# Refining a helical minibinder against a HicA family toxin

The target was a bacterial HicA family toxin from a type II toxin-antitoxin system, and the starting design was a helical minibinder of 78 residues. Every structure and binding effect described here was computed, not measured.

Target sequence: MVARKKRYKYREVKKILNRFGIKELPSRGKGSHRVFYHADFRGKNRFYPVKCHNPNQEFSIKTLEGIRRAFDLEEDEFY

Starting design: HEEEKELSEVVEDIYEGFKIAIEDQDSSEKDILDWLDIAEDYALSKFKDKKLVKKRFKKLKKKVLKAYNDHQEKKAKQ

Predicted complex (target, then binder):
């Protein structure tokens, strides 16, 4: 049996990333546009842009995998 | 010199993250430009040489938009 990866809401993703010190860049006047960032995370500056219309917006698995890979997180660290 | 090298690394790291996002998200050109403005504001706040930052981001914007347009063209042929 293959376990399914959980689809997270934006609010949940933000909480997970914050546990690793990953923060949003200031986004004055850019509405729904966000850039997650960490300086020198696992040897590299990490940036990943997302669009979020509200905190309850569910992300597709494809988007969540993009986020996870951008920050070099293991599946058991993210899901 | 140290700051210029660090800026080059930051710019490349931004490009790599944005390239992943272009492939994994259904984005518009406006979305790409809005995200790049956010990243540029970060770089302007971090680095002293504002002219160099703006110059590097002008080149970065061209690279990211090319990657975006190439991706959109590839999808349209499916």
């Amino acid at each position: 049996m293959v376990a399914r990866k959980k689809r997270y809401k934006y609010r949940e993703v933000k909480k997970i990333l914050n546990r690793f010190g990953i923060k949003e860049l200031p986004s004055r006047g850019k509405g729904s546009h966000r850039v997650f960032y960490h300086a020198d995370f696992r040897g590299k500056n990490r940036f990943y842009p997302v669009k979020c219309h509200n905190p309850n917006q569910e992300f597709s698995i494809k988007t969540l995998e993009g986020i996870r890979r951008a920050f070099d997180l293991e599946e058991d660290e993210f899901y | 010199h140290e700051e210029e090298k660090e800026l080059s690394e930051v710019v490349e790291d931004i490009y790599e993250g944005f390239k992943i996002a272009i492939e994994d998200q259904d984005s518009s050109e406006k979305d790409i430009l809005d995200w790049l403005d956010i990243a540029e504001d970060y770089a302007l706040s971090k680095f002293k040489d504002k002219k160099l930052v703006k110059k590097r981001f002008k080149k970065l914007k061209k690279k990211v938009l090319k990657a975006y347009n190439d991706h959109q063209e590839k999808k349209a042929k499916q």

The binder lay against the target's strands and an adjoining helix. From its first helix, Val10, Asp13 and Ile14 gathered around the target's Phe47, Phe18 and Ala21 met Pro49, and Ile20 reached the target helix. From its second, Trp35, Ile38 and Tyr42 covered a stretch including the target's Leu25, His33, Val35 and Tyr37. Polar links ran from binder Asp13, Glu16, Gln25 and Asp31 to target Asn45, Lys44, Tyr48 and Lys51, respectively.

## Trial 1: K61E

Introduced into the starting design, K61E produced no net change in predicted binding. Position 61 lay in the binder's third helix, where neither lysine nor glutamate kept in contact with the target. The charge reversal was probably too remote to matter, and it was not kept.

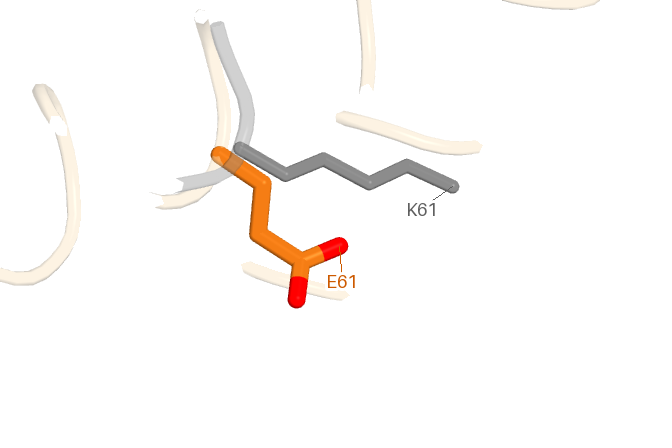
K61E, with no target residue near enough to draw; close-ups show the old side chain in gray, the new in orange and target residues in blue. Throughout, dashed lines are the polar contacts of just the one model drawn; the text follows the consensus of the predictions, so the two can differ.

## Trial 2: I20V

With I20V, the result was no shift in modelled binding. Ile20, in the first helix, had rested against the target's Tyr48, Gly66 and Ala70, whereas valine, a carbon shorter, only grazed Tyr48. That packing apparently contributed little. Isoleucine stayed.

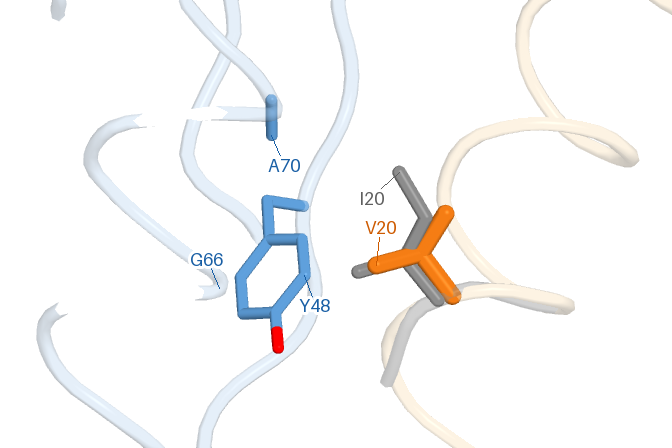
I20V beside target Tyr48, Gly66 and Ala70.

## Trial 3: D13N, I14Y and D37L

Given D13N, I14Y and D37L, the binder was expected to bind the target worse. Asn13 retained a hydrogen bond to the backbone of target Asn45 but lost aspartate's bond to that side chain and its contact with Phe47. The bulkier Tyr14 touched target Tyr37 as well as Phe47, while position 37, in the binder's second helix, made no lasting contact before or after.

Binder Phe18 and Ala39 now met Phe47 and Val10 left it, and the Glu16 salt bridge disappeared. Tyrosine may have forced this rearrangement, but no mutation could be blamed individually. All were discarded.

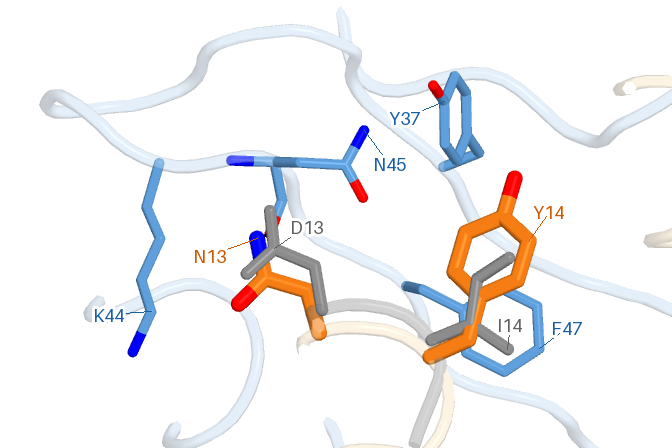
D13N and I14Y with target Tyr37, Lys44, Asn45 and Phe47.

## Trial 4: F18D

When F18D was applied, the predicted hold on the target weakened. Phe18, in the first helix, had lain against target Pro49, and aspartate scarcely reached it. Binder Gln25 and Trp35 also lost hydrogen bonds to target Tyr48 and the Arg34 backbone, although Asp34 gained one to His33. Aromatic rings pair well with proline, so a small charged group was plausibly a poor replacement. Phe18 remained.

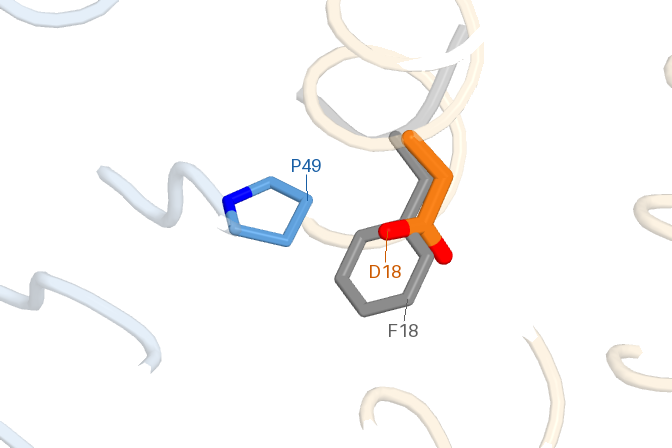
F18D next to target Pro49.

## Trial 5: I14F, G17W and W35Q

Computed binding by the variant with I14F, G17W and W35Q trailed far behind that of the best design so far. It could not be placed reliably on the target, leaving its contacts unknown.

Previously, Ile14 had touched target Phe47, and Gly17 had skimmed Phe47, Tyr48 and Pro49. Trp35 had spread across His33, Val35, Pro49, Val50 and Lys51, hydrogen bonding to the target backbone. Adding bulk to the first helix while removing a broad ring from the second may have spoiled the fit. The set was dropped.

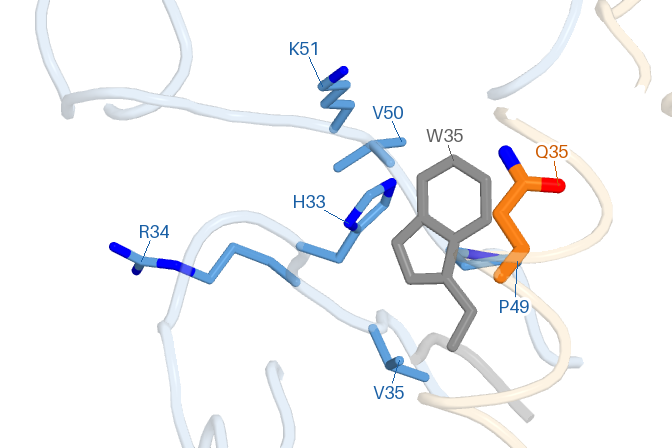
W35Q and target His33, Arg34, Val35, Pro49, Val50 and Lys51.

## Trial 6: E16P, D26N and D34G

E16P, D26N and D34G rendered the binder neither more nor less potent in the prediction. Pro16 gave up the salt bridge to target Lys44, Asn26 lost a faint loop contact with Lys51, and Gly34 no longer touched Lys30 or His33. Meanwhile, binder Phe18 moved from Pro49 to Phe47, and Gln25 bonded to the Lys51 backbone.

Proline and glycine usually destabilize helices, yet no penalty appeared. The lost contacts may have been minor or offset by the new ones. None of these mutations was retained.

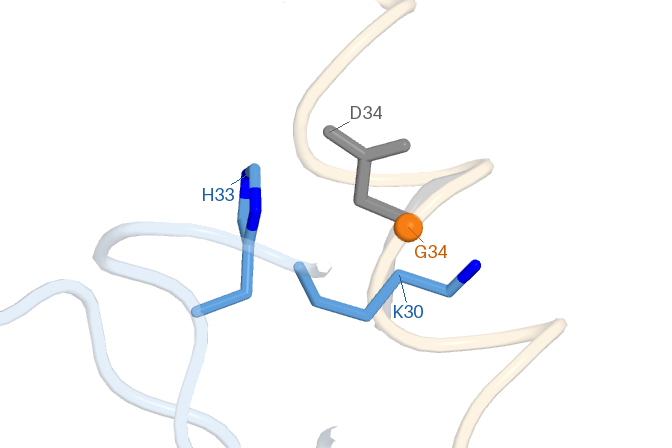
D34G near target Lys30 and His33.

## Trial 7: E16V

On its own, E16V brought no net change in computed binding. Valine could not replace the glutamate's salt bridge with target Lys44 and made no stable contact. Exposed charge pairs often add little because water competes for both partners, which would also fit the earlier proline variant. Glu16 was left in place.

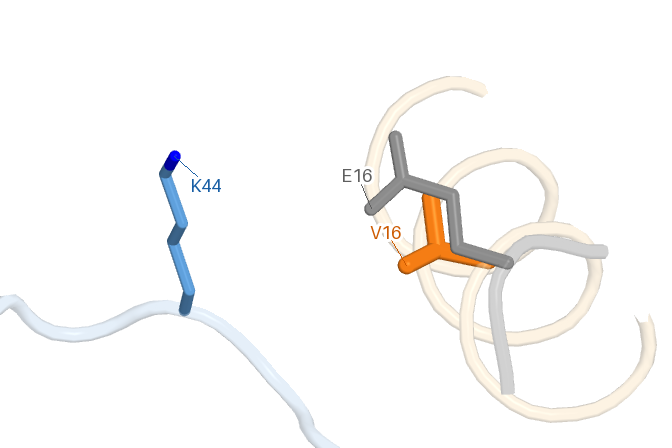
E16V opposite target Lys44.

## Trial 8: I14E, E16I and I38M

Combining I14E, E16I and I38M gave a steep decline in predicted binding, with no trustworthy arrangement of the complex. Ile14 had contacted target Phe47, and Ile38, in the second helix, had nestled among Leu25, Ser27, His33 and Val35.

Losing the Glu16 salt bridge had already been tolerated, so suspicion fell on the other mutations. Glutamate would bring charge to a nonpolar patch, and flexible methionine might fill the space less snugly than branched isoleucine. Neither explanation was isolated, and the variant was set aside.

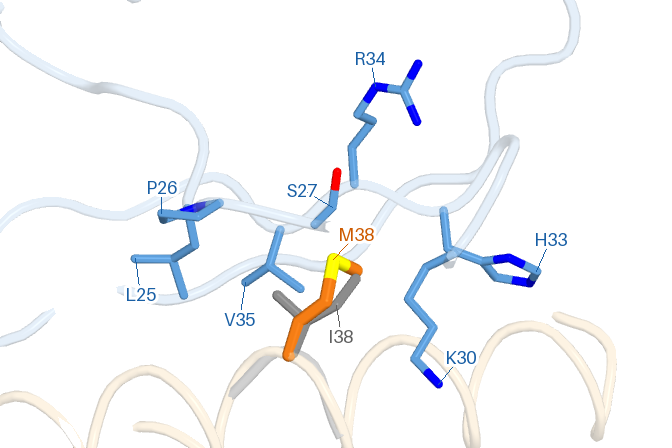
I38M, laid onto the earlier design's pose, with target residues including Leu25, Ser27, His33 and Val35.

## Trial 9: F18K

With F18K, the binder was predicted to bind worse. Lysine still reached target Pro49, but binder Ile20 lost contact with Gly66 and Gln25 with Thr63. Since both a negative and a positive residue had fared poorly here, the position seemed to favor an uncharged ring, perhaps partly to support neighboring residues. Phenylalanine stayed.

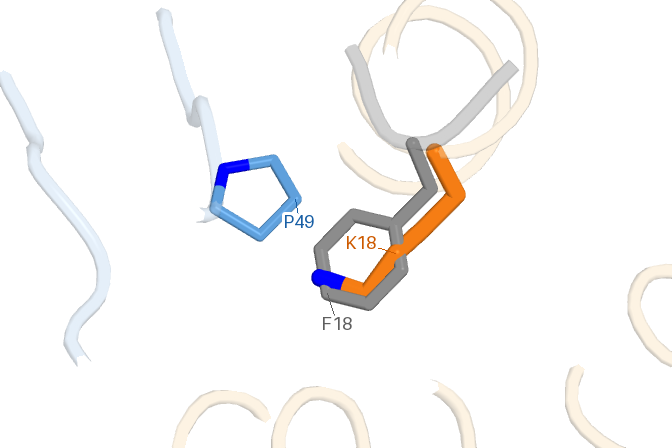
F18K against target Pro49.

## Trial 10: D13G

When D13G was applied, modelled binding strengthened. Asp13, in the first helix, had hydrogen bonded to the side chain and backbone of target Asn45 and leaned on Phe47. Glycine merely brushed these residues, and binder Asp31 also stopped packing against His33.

These losses did not explain the gain. One possibility is that stripping water from a carboxylate beside Phe47 had cost more than its hydrogen bonds repaid. D13G was carried forward in the new best design so far.

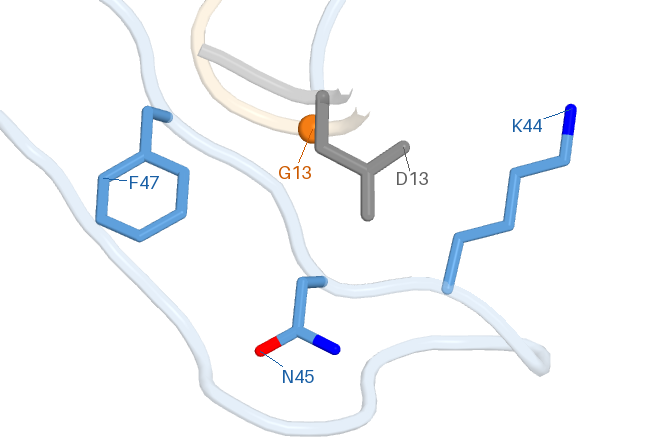
D13G alongside target Lys44, Asn45 and Phe47.

## Trial 11: I14V, I20M and W35D

Predicted binding with I14V, I20M and W35D resembled that of the best design so far. Val14 maintained contact with target Phe47. Ile20 had by now been touching Tyr48, Gly66, Arg69 and Ala70, of which methionine kept Arg69 and Ala70. Asp35 lost much of tryptophan's reach but still met Pro49 and hydrogen bonded to His33, as binder Asp31 ceased to do.

Binder Asp24 gained a hydrogen bond to target Tyr48, and Asp41 a salt bridge to Arg28. These may have compensated, but Trp35 was evidently replaceable in this combination despite its broad footprint. The set was not adopted.

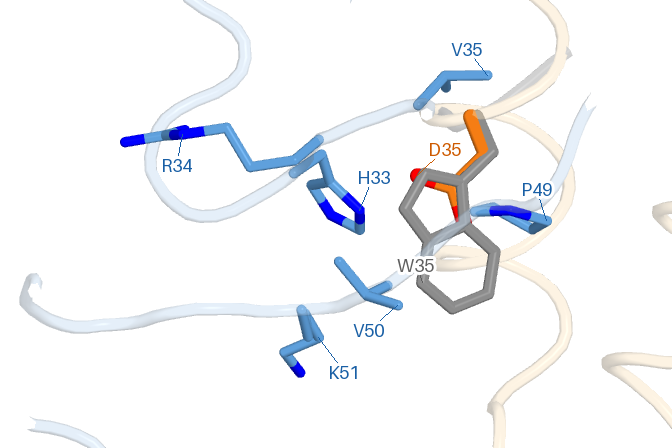
W35D facing target His33, Arg34, Val35, Pro49, Val50 and Lys51.

## Trial 12: E9N, G17W and I20W

E9N, G17W and I20W rendered the binder far less potent in the model. Asn9, like glutamate before it, only grazed target Asn45. Trp17 pressed against Phe47 and Ala70, while Trp20 touched Tyr48 and Gly66 but not Arg69 or Ala70. Binder Asp24 lost a salt bridge with Arg69, and Tyr42 lost Phe47.

Large rings on successive turns of the first helix may have wedged the proteins apart. Both variants containing G17W had fallen sharply, suggesting little room there, although it was never tested alone. These mutations were rejected.

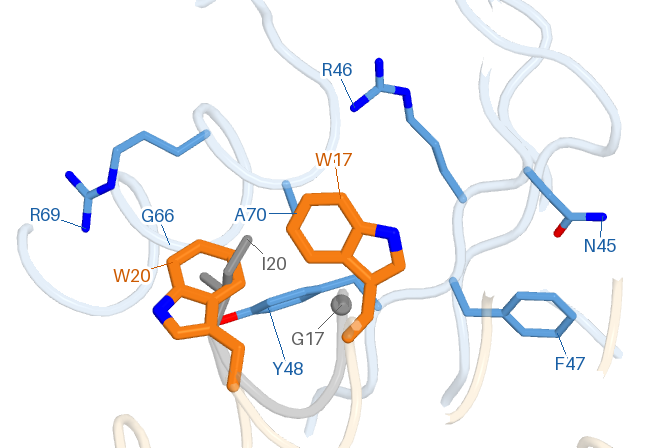
I20W and G17W among target residues including Phe47, Tyr48, Gly66, Arg69 and Ala70.

## Trial 13: I14L

Introduced into the best design so far, I14L left predicted binding about the same. Leucine, an isomer of isoleucine, likewise rested on target Phe47. Together with the valine variant, this suggested that a moderate aliphatic side chain sufficed regardless of its branching. Ile14 was retained.

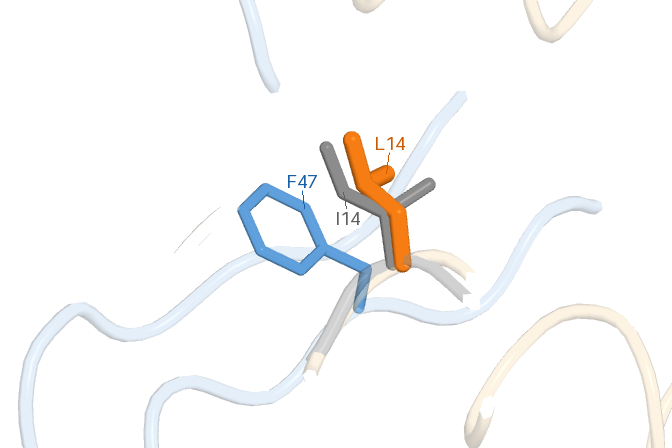
I14L beside target Phe47.

## Trial 14: D31V

Introducing D31V led to a decline in computed binding. Asp31, early in the second helix, had formed a salt bridge with target Lys51 and a hydrogen bond with His33. Valine touched both but could make neither bond, and binder Trp35 lost its hydrogen bond to the Arg34 backbone.

New links from binder Asp34 to His33 and Asp41 to Arg28 apparently fell short of compensating. Unlike the one at position 16, this carboxylate seemed to matter, and it stayed.

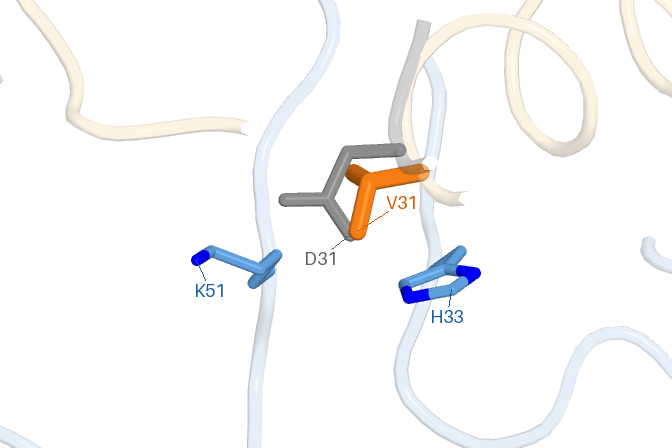
D31V with target His33 and Lys51.

## Trial 15: E9Y

Given E9Y, the binder was expected to bind no differently. Glu9, in the first helix, had hardly reached target Asn45. Tyrosine lay along Lys44 and Asn45 and hydrogen bonded to target Asp40 and the backbone of Gly43 and Asn45.

However, binder Val10 and Tyr42 lost Phe47 as Phe18 and Ala39 gained it, and Trp35 left Val35. Gains at the rim may have been cancelled by shifts in the center, and the mutation was not kept.

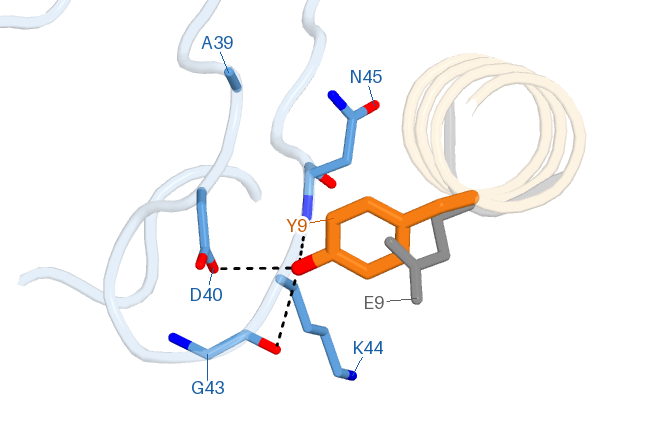
E9Y by target Asp40, Gly43, Lys44 and Asn45.

## Trial 16: Q25M

When Q25M was applied, the modelled grip on the target persisted essentially unchanged. Gln25, in the loop between the first two helices, had touched target Thr63 and hydrogen bonded to Tyr48 and the Pro49 backbone. Methionine simply lay against Pro49, a nonpolar contact that seemingly served about as well. Glutamine remained.

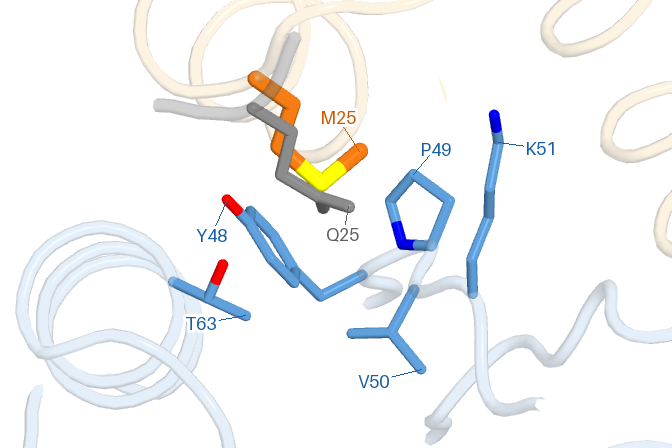
Q25M near target Tyr48, Pro49 and Thr63.

## Trial 17: I20M, D34N and Y68W

Predicted binding with I20M, D34N and Y68W surpassed that of the best design so far. Met20 kept contact with target Arg69 and Ala70 while releasing Tyr48 and Gly66. Asn34 touched His33 as aspartate had, without the charge, and position 68, in the third helix, stayed clear of the target. Binder Phe18 gained contact with Val35, Asp31 packed against His33 again, and Asp24 hydrogen bonded to Tyr48.

That bond had also accompanied I20M in trial 11, so methionine may have opened access to Tyr48. That variant had shown no predicted gain, however, and no single mutation could be credited here. All three were carried forward.

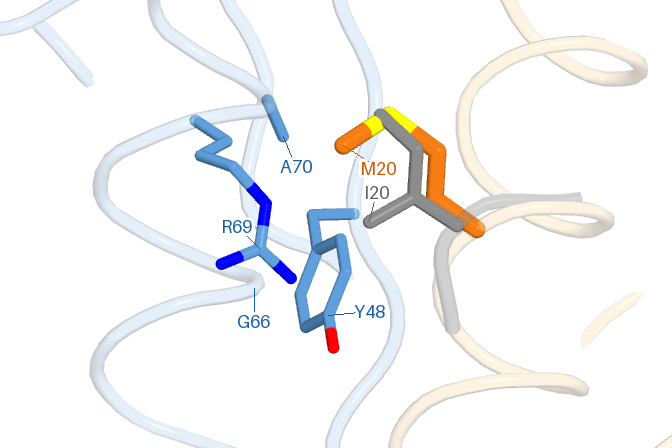
I20M with target Tyr48, Gly66, Arg69 and Ala70.

## Trial 18: K5R

K5R made the binder neither more nor less potent in the calculation. Near the start of the first helix, neither lysine nor arginine engaged the target, and the swap preserved the positive charge. Lys5 stayed.

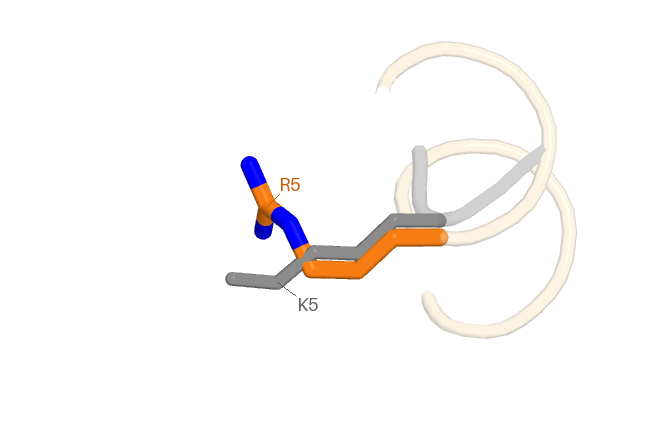
K5R, with no target residue close enough to be shown.

## The resulting design

The best design overall came from trial 17 and carried D13G, I20M, D34N and Y68W. Its predicted binding was far better than that of the starting design, and its interface was modelled with confidence.

Final design: HEEEKELSEVVEGIYEGFKMAIEDQDSSEKDILNWLDIAEDYALSKFKDKKLVKKRFKKLKKKVLKAWNDHQEKKAKQ

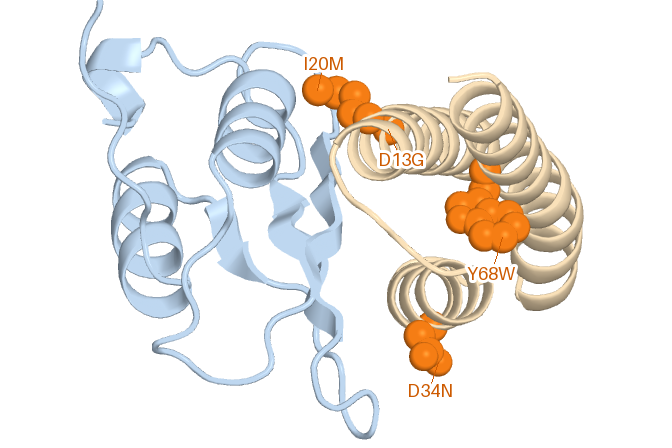
The whole final complex, with the target in pale blue, the binder in pale orange and side chains that differ from the start as orange spheres.

## What the predictions favor against this target

The predictions favored nonpolar cover for the target's strands: binder Val10 and a moderate aliphatic residue at 14 against Phe47, Phe18 against Val35 and Pro49, and Ala21 against Tyr48 and Pro49. Trp35, Ile38 and Tyr42 extended that cover across His33, Leu25 and Tyr37, although Trp35 proved replaceable in one combination and the other two were never changed alone.

Among polar contacts, the clearest preference was for binder Asp31 beside target His33 and Lys51. The bonds made by Glu16 and Gln25 appeared dispensable, and glycine was preferred to aspartate at 13. Met20, Asn34 and Trp68 were favored as a group, with Asp24 linking to target Tyr48 and Arg69.

The predictions argued against charge at binder position 18 and against trading the carboxylate at 31 for a nonpolar group. Less certainly, because these came only in combinations, they disfavored aromatic or acidic residues at 14, tryptophan at 17 or 20, and methionine at 38.